Substitutions in a nanobody against a Pseudomonas protein

The target was a plasmid stabilization system family protein from Pseudomonas.

Target sequence: MPQIELSEKADSDLEAIHEHYAGLMGHQRADEVVSTILESIEQLATFTGMGRPSQAPDVRELVLTRYPFLVSYVVRSQVVFIVRVLHERNERLNTPKIPDQFS

Starting nanobody: EVQLLESGGGLVQPGGSLRLSCAASGFRFLGSFDSWVRQAPGKGPEWVSGIRAYNGKTYYADSVKGRFTISRDNSKNTLYLQMNSLRAEDTAVYYCARRGVFRSPGSRDYRGQGTLVTVSS

This is the structural model for those sequences.
């Protein structure tokens, strides 16, 4: 079973998500949100294909159903590498447009 | 940085109860696996119990199963070990420990200074 590894940015993403929700809805709700994300990430070790392909090569995306978050990850031989954990709206807004499609 | 501080140790009679606490300084870490580890005089360390912070799943060594209960209060960032039906062989220095459930660049293993539990008549 592959190990799960968080990138530095994914680790920071989780902290930011927790801080954001704690400020808006209190610590109990923030704990629930982050706990759901962590459970979904843990399942990727068993079901590495759960996510969908992304626009970036070899990067897959797990879209959470309970909360609007997107976990981007790469599957390697013995590692599932978590690249980012972003709010679904922020991921769409922050995805760069592909210049070759401007014609 | 995370610092762990155990408390609640002391002298207790066989059959008695004791509750250990481990206060963690710093922010709440839901991605942690928190544990109690004990070391009896002249022995190596023995893992006692653990809890996965984000889902509350608990684990026990066979030697303590049914007598000890691990719990965690996320709001206080505090880990507990309720020890019942204590026996002389439970005499040890008890340490709390924290590690990440997943590998990450910021993840480190932490252990406190320990608290002594003596079970004696």

All structures and effects on binding were computed predictions rather than measurements.

Introducing Y54F and R103M gave a large decline in predicted binding from the starting nanobody, which served as the baseline. In CDR2, Y54 had rested against target S35, L38 and E39, hydrogen bonding to E42 and the S35 backbone. Phenylalanine lacks the hydroxyl for such bonds, a plausible cost, though R103M in CDR3 may have contributed.

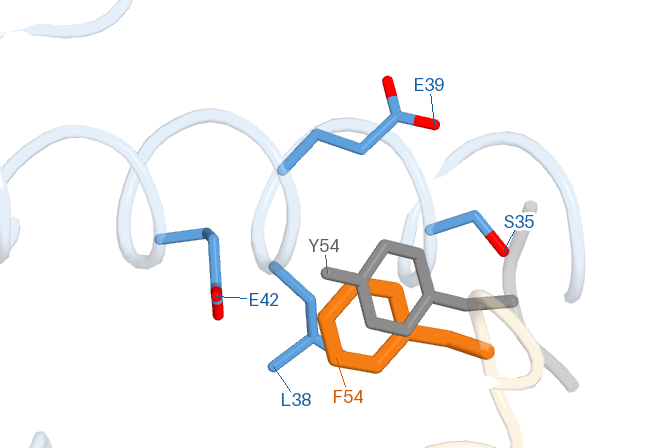
Y54F, with the old side chain gray, the new one orange, and target S35, L38, E39 and E42 blue. These views use one predicted model apiece and draw its polar contacts as dashes; some don't hold up in repeat predictions, and the text doesn't count them.

For the R28N and L30I variant, predicted affinity fell steeply. In CDR1, R28 had hydrogen bonded to target H27, and L30 had touched target D31 and V34. Shorter asparagine and differently branched isoleucine may have fitted this helical surface poorly.

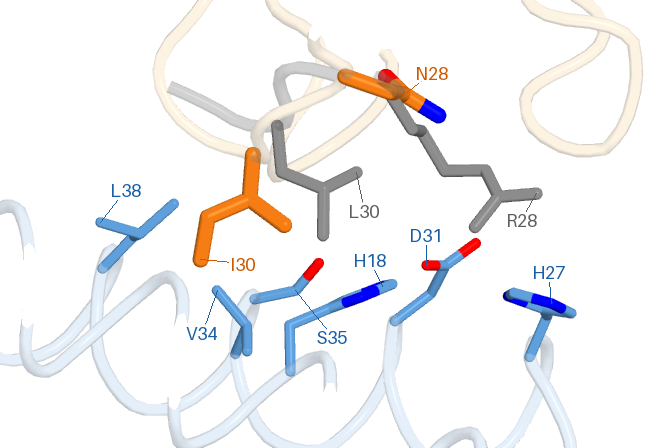
R28N and L30I on the baseline pose, near target H27, D31 and V34.

Against the baseline, R52Q with R103Y likely lost on binding. Neutral glutamine could not keep the salt bridge from R52 in CDR2 to target E42. R103 had hydrogen bonded to target Q3, leaned on E5 and paired backbones with strand residues I4 and L6, an arrangement that tyrosine perhaps disturbed.

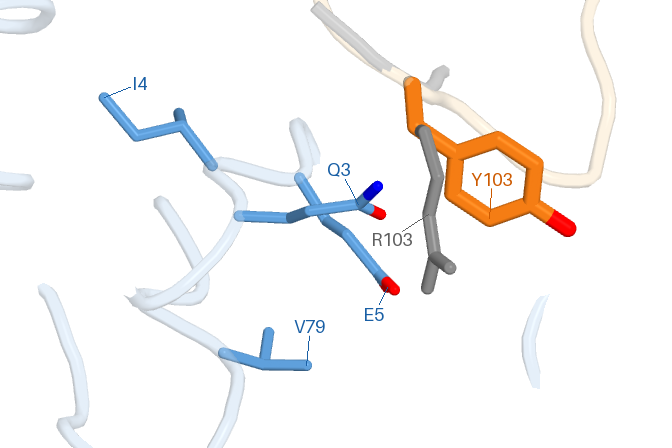
R103Y beside target Q3, I4 and E5.

Introducing R52V and R103D greatly lowered predicted affinity. Both positive charges were gone, and aspartate may have been repelled by target E5.

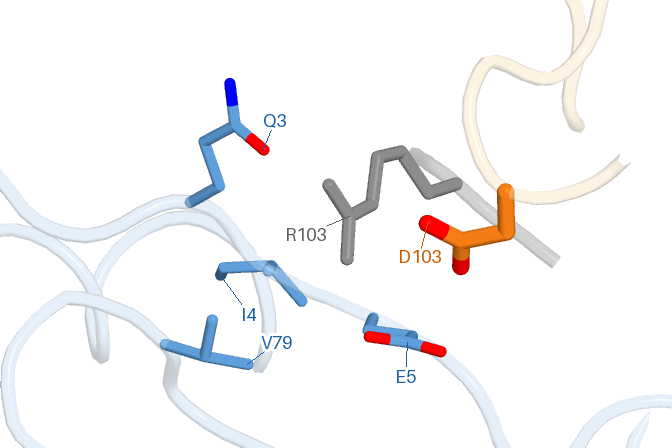
R103D on the baseline pose, near target Q3, I4 and E5.

For the Y54H and R103Y variant, modelled binding deteriorated sharply. Histidine is shorter than tyrosine and perhaps could not span target S35 and E42, but its effect was inseparable from that of R103Y.

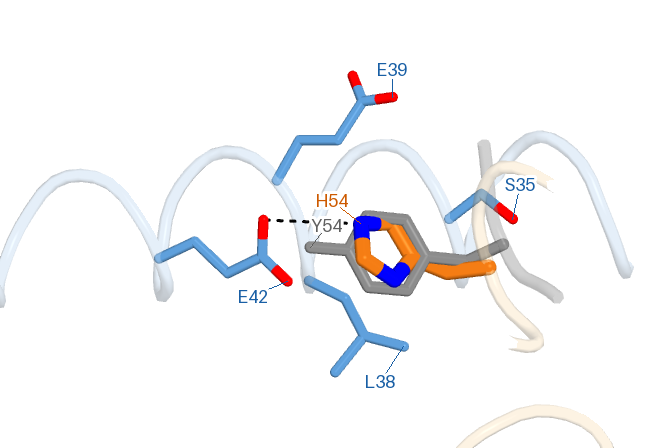
Y54H among target S35, L38, E39 and E42.

The thing to know about L30F with R52N is that it greatly weakened the predicted interaction. A bulky ring may have crowded target D31 and V34, while asparagine gave up the charge that had paired with target E42.

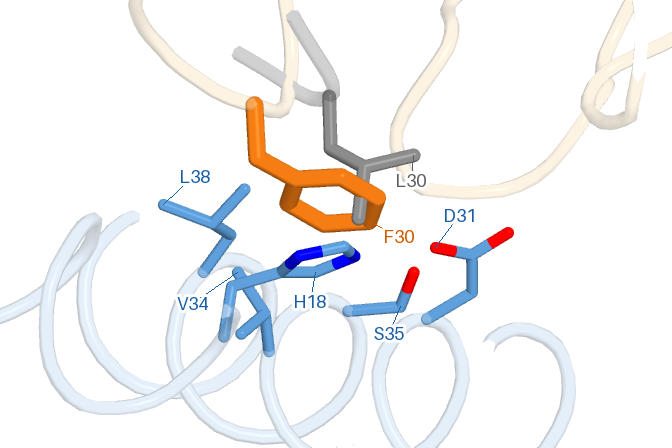
L30F on the baseline pose, near target D31, V34 and S35.

Introducing R28I and L30Q gave a steep decline in expected binding. Isoleucine's side chain could not hydrogen bond to target H27. The variant had no dependable placement, so glutamine's part remained unclear.

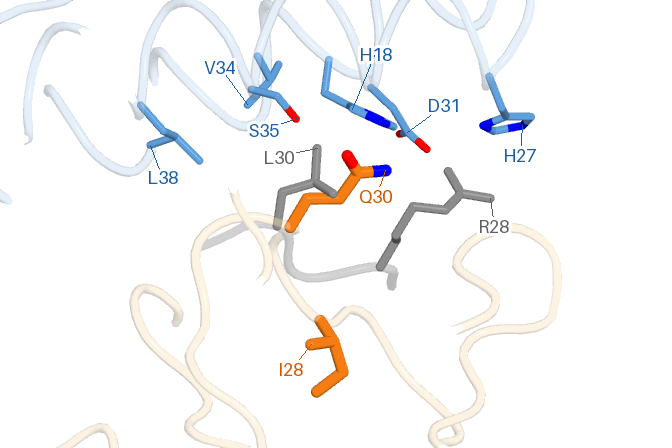
R28I and L30Q on the baseline pose, near target H27, D31 and V34.

For the F27W and F102Y variant, computed affinity fell. F27 in CDR1 had no lasting contact, but F102 in CDR3 had nestled among target I4, L6, I41 and E42. That largely nonpolar patch may have accommodated a hydroxyl poorly.

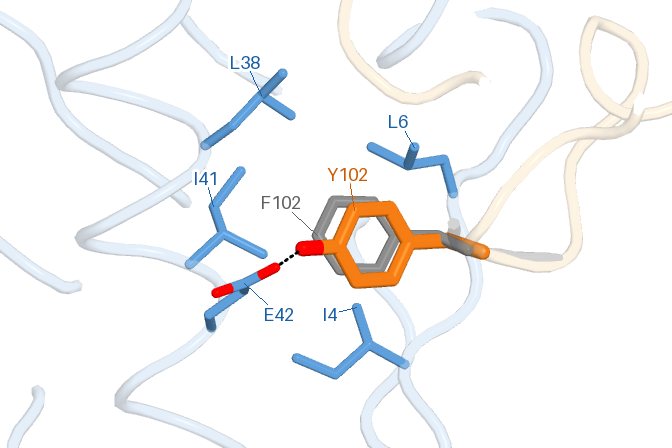
F102Y among target I4, L6, I41 and E42.

Against the baseline, Y54V with F102H was predicted to lose heavily. Valine removed the ring that had covered target S35, L38 and E39, and histidine offered a smaller, more polar face to target I4, L6 and I41. Either could have loosened the packing.

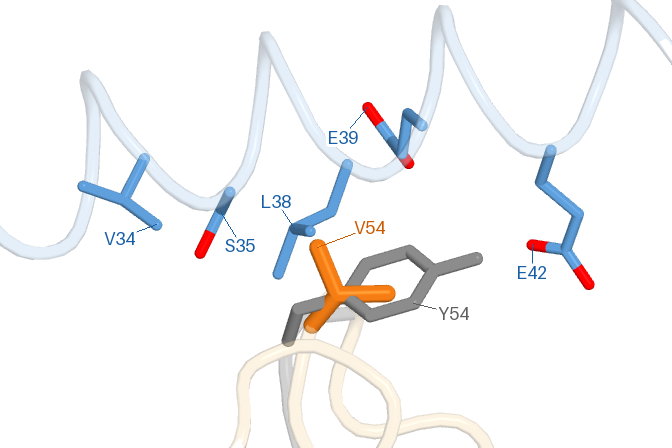
Y54V on the baseline pose, near target S35, L38 and E39.

Introducing G31P and N55H sharply lowered modelled affinity. G31 in CDR1 had only grazed target L38, and N55 in CDR2 target E39, so contacts explained little. Proline may have restricted the loop's shape.

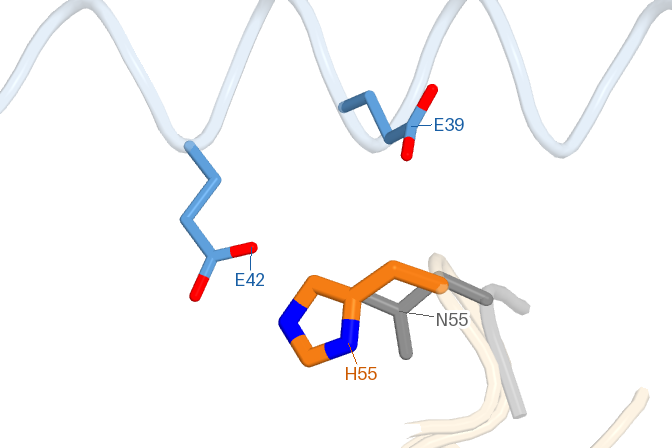
N55H on the baseline pose, near target E39 and E42.

For the V101R and R103H variant, predicted binding deteriorated greatly. V101 in CDR3 had no regular partner, and an arginine there apparently could not make up for the one removed beside target Q3 and E5.

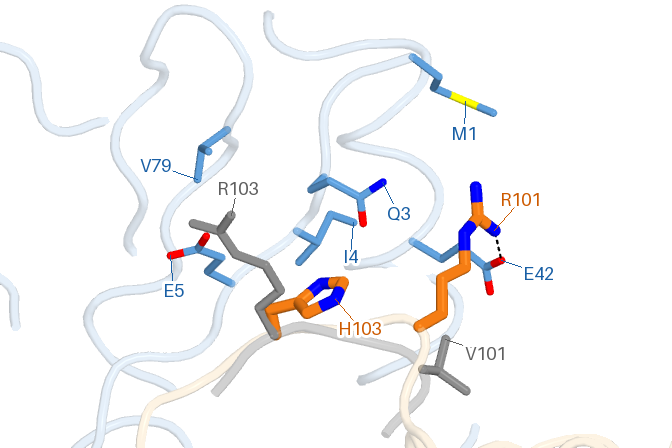
V101R and R103H with target Q3, I4, E5 and E42.

The point about R52T with R103Y is that it severely weakened the modelled interaction. Like glutamine earlier, threonine lacked the charge for target E42. With R103Y common to both variants, the larger loss here perhaps reflected threonine's shorter reach.

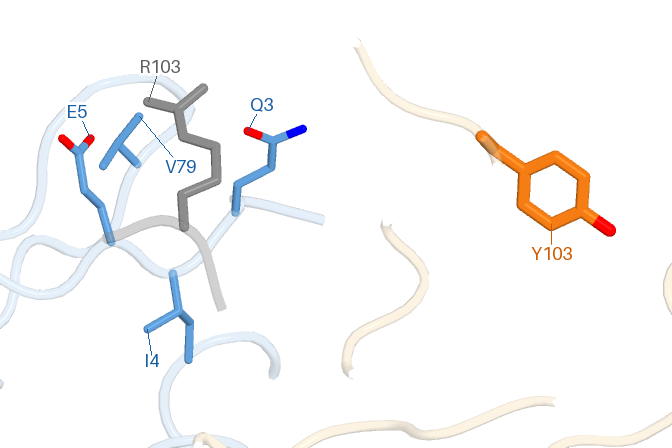
R103Y on the baseline pose, beside target Q3, E5 and V79.

Introducing R52T and R103H gave another large decline in predicted binding. Histidine in place of tyrosine brought no rescue, and again both arginines facing target E42 and E5 were missing.

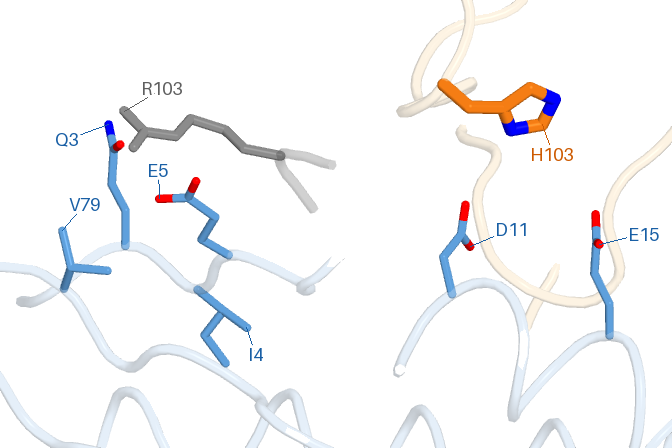
R103H on the baseline pose, with target Q3, E5, D11 and E15.

For the F27R and Y54V variant, expected affinity fell. Since F27 had no consistent contact, the simplest inference was that valine could not replace the ring and hydroxyl of Y54 along the target helix.

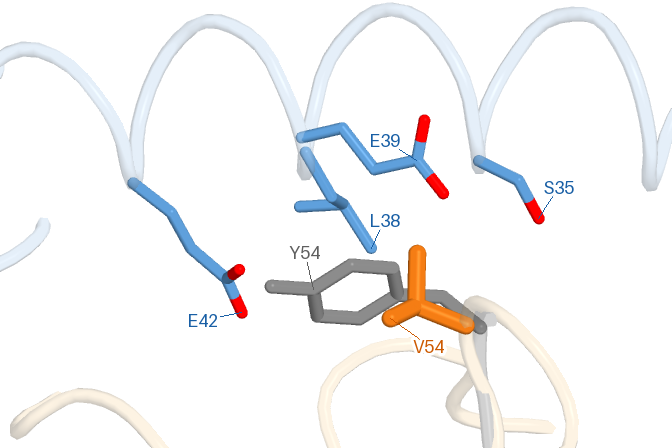
Y54V beside target S35, L38, E39 and E42.

Against the baseline, F102Q with R103S likely lost on binding. Glutamine was presumably too polar for target I4, L6 and I41, and serine too short to cover target E5. None of the substitutions so far was kept.

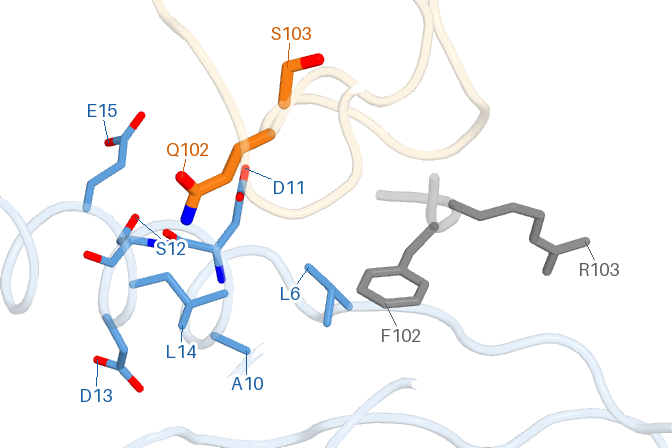
F102Q and R103S on the baseline pose, with target L6, D11, L14 and E15.

Introducing R52I and G100R greatly raised predicted affinity, and this variant became the baseline. I52 made no stable contact, so the salt bridge to target E42 was lost. In CDR3, however, R100 formed one with target D11, where glycine had had no partner. Binder Y54 also gained packing against target E42, F102 against target L38, and binder S104 hydrogen bonded to the target L6 backbone. The new charge pair may have anchored CDR3, though neither substitution was tested alone. The result also suggested that losing the E42 bridge did not by itself explain the earlier R52 variants.

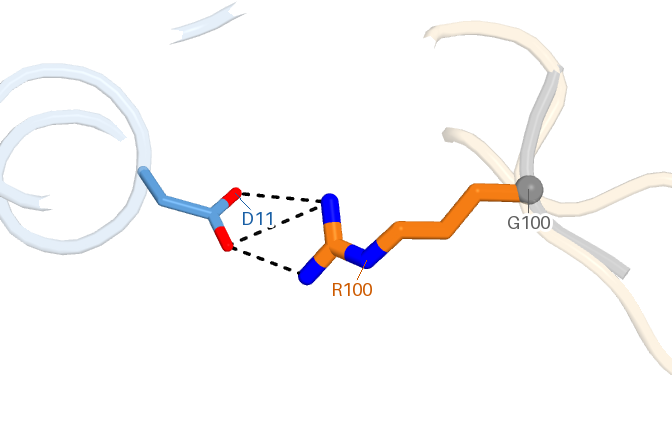
G100R beside target D11.

For the F102I and R103H variant, modelled binding deteriorated sharply from the new baseline. F102 had contacted target I4, L6, L38, I41 and E42, a space that isoleucine, although nonpolar, may have underfilled. R103 had by then retained only its backbone bond to target L6, which histidine could in principle make too, so contacts left its role unexplained. Both substitutions were dropped.

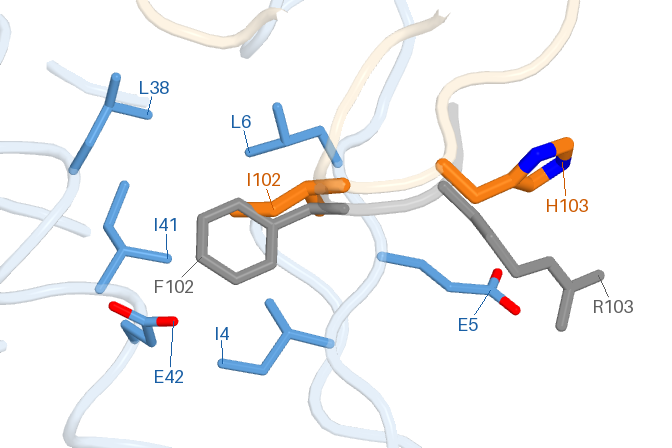
F102I and R103H among target I4, L6, L38 and I41.

The thing to know about F27H with L30N is that it strengthened the predicted interaction, and both joined the baseline. Binder H27 settled against target E15, which phenylalanine had only brushed. N30 kept leucine's contacts with target D31 and V34 and added hydrogen bonds to S35 and the D31 backbone, suggesting that a small amide suited this partly polar stretch of helix. Binder F29 gained packing against target L14, H18 and V34. Together these gains apparently outweighed the loss of a salt bridge from binder R28 to target D31, the Y54 packing against target E42 and the S104 bond to target L6.

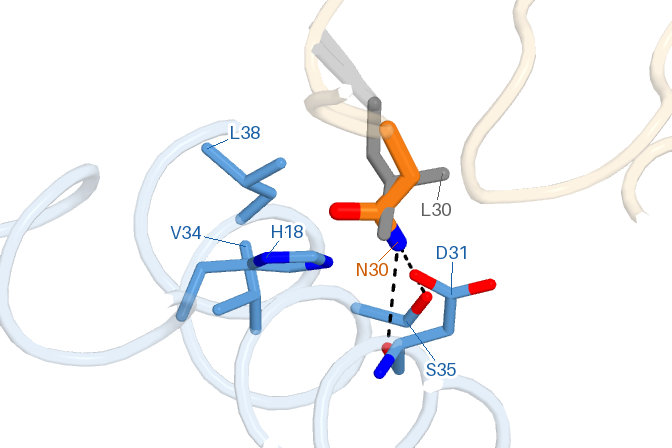
L30N among target D31, V34 and S35.

Introducing F29L and R100D gave a large decline in predicted binding, and neither was kept. R100 had been forming salt bridges with both target D11 and E15, which would probably repel aspartate. Leucine also removed the CDR1 ring that had lain across target L14, E15, H18 and V34.

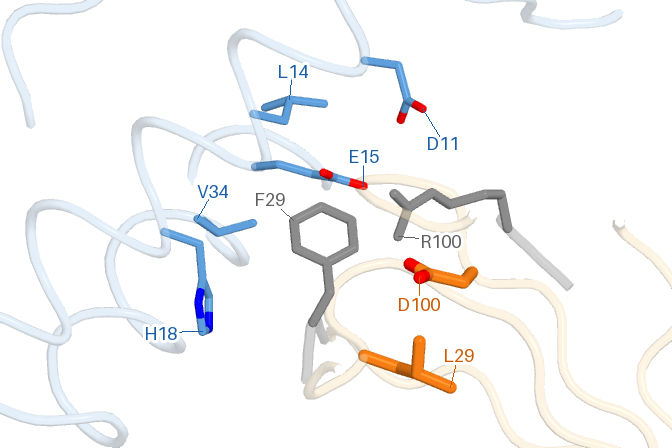
F29L and R100D on the baseline pose, near target D11, L14, E15 and H18.

The best design overall carried F27H, L30N, R52I and G100R. It was predicted to bind far better than the start, with moderate confidence in its modelled interface.

Final nanobody: EVQLLESGGGLVQPGGSLRLSCAASGHRFNGSFDSWVRQAPGKGPEWVSGIIAYNGKTYYADSVKGRFTISRDNSKNTLYLQMNSLRAEDTAVYYCARRRVFRSPGSRDYRGQGTLVTVSS

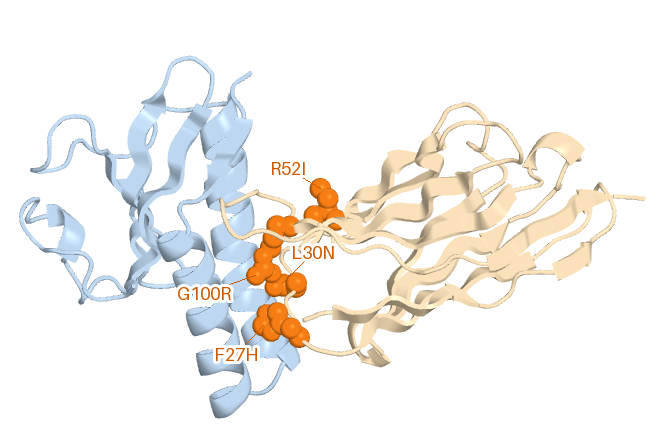
The final complex, with the target pale blue, the binder pale orange and side chains that differ from the start as orange spheres.

The predictions favored a binder that combined aromatic packing with well-placed polar groups. Binder F102 filled the nonpolar patch around target I4, L6, L38 and I41, binder F29 covered target L14, H18 and V34, and binder Y54 supplied a ring and a hydroxyl between target S35 and E42. A long positive side chain at binder position 100 matched target D11 and E15, and a small amide at binder position 30 matched target D31 and S35. Histidine at 27 and isoleucine at 52 accompanied these, while R28 stayed against target H27 and the R103 backbone held target L6.

The predictions disfavored variants that shrank those aromatic residues, made position 102 more polar, replaced R28 or R103, or put aspartate near the target's acidic residues. Because every variant paired two substitutions, each preference at a single position remained an inference.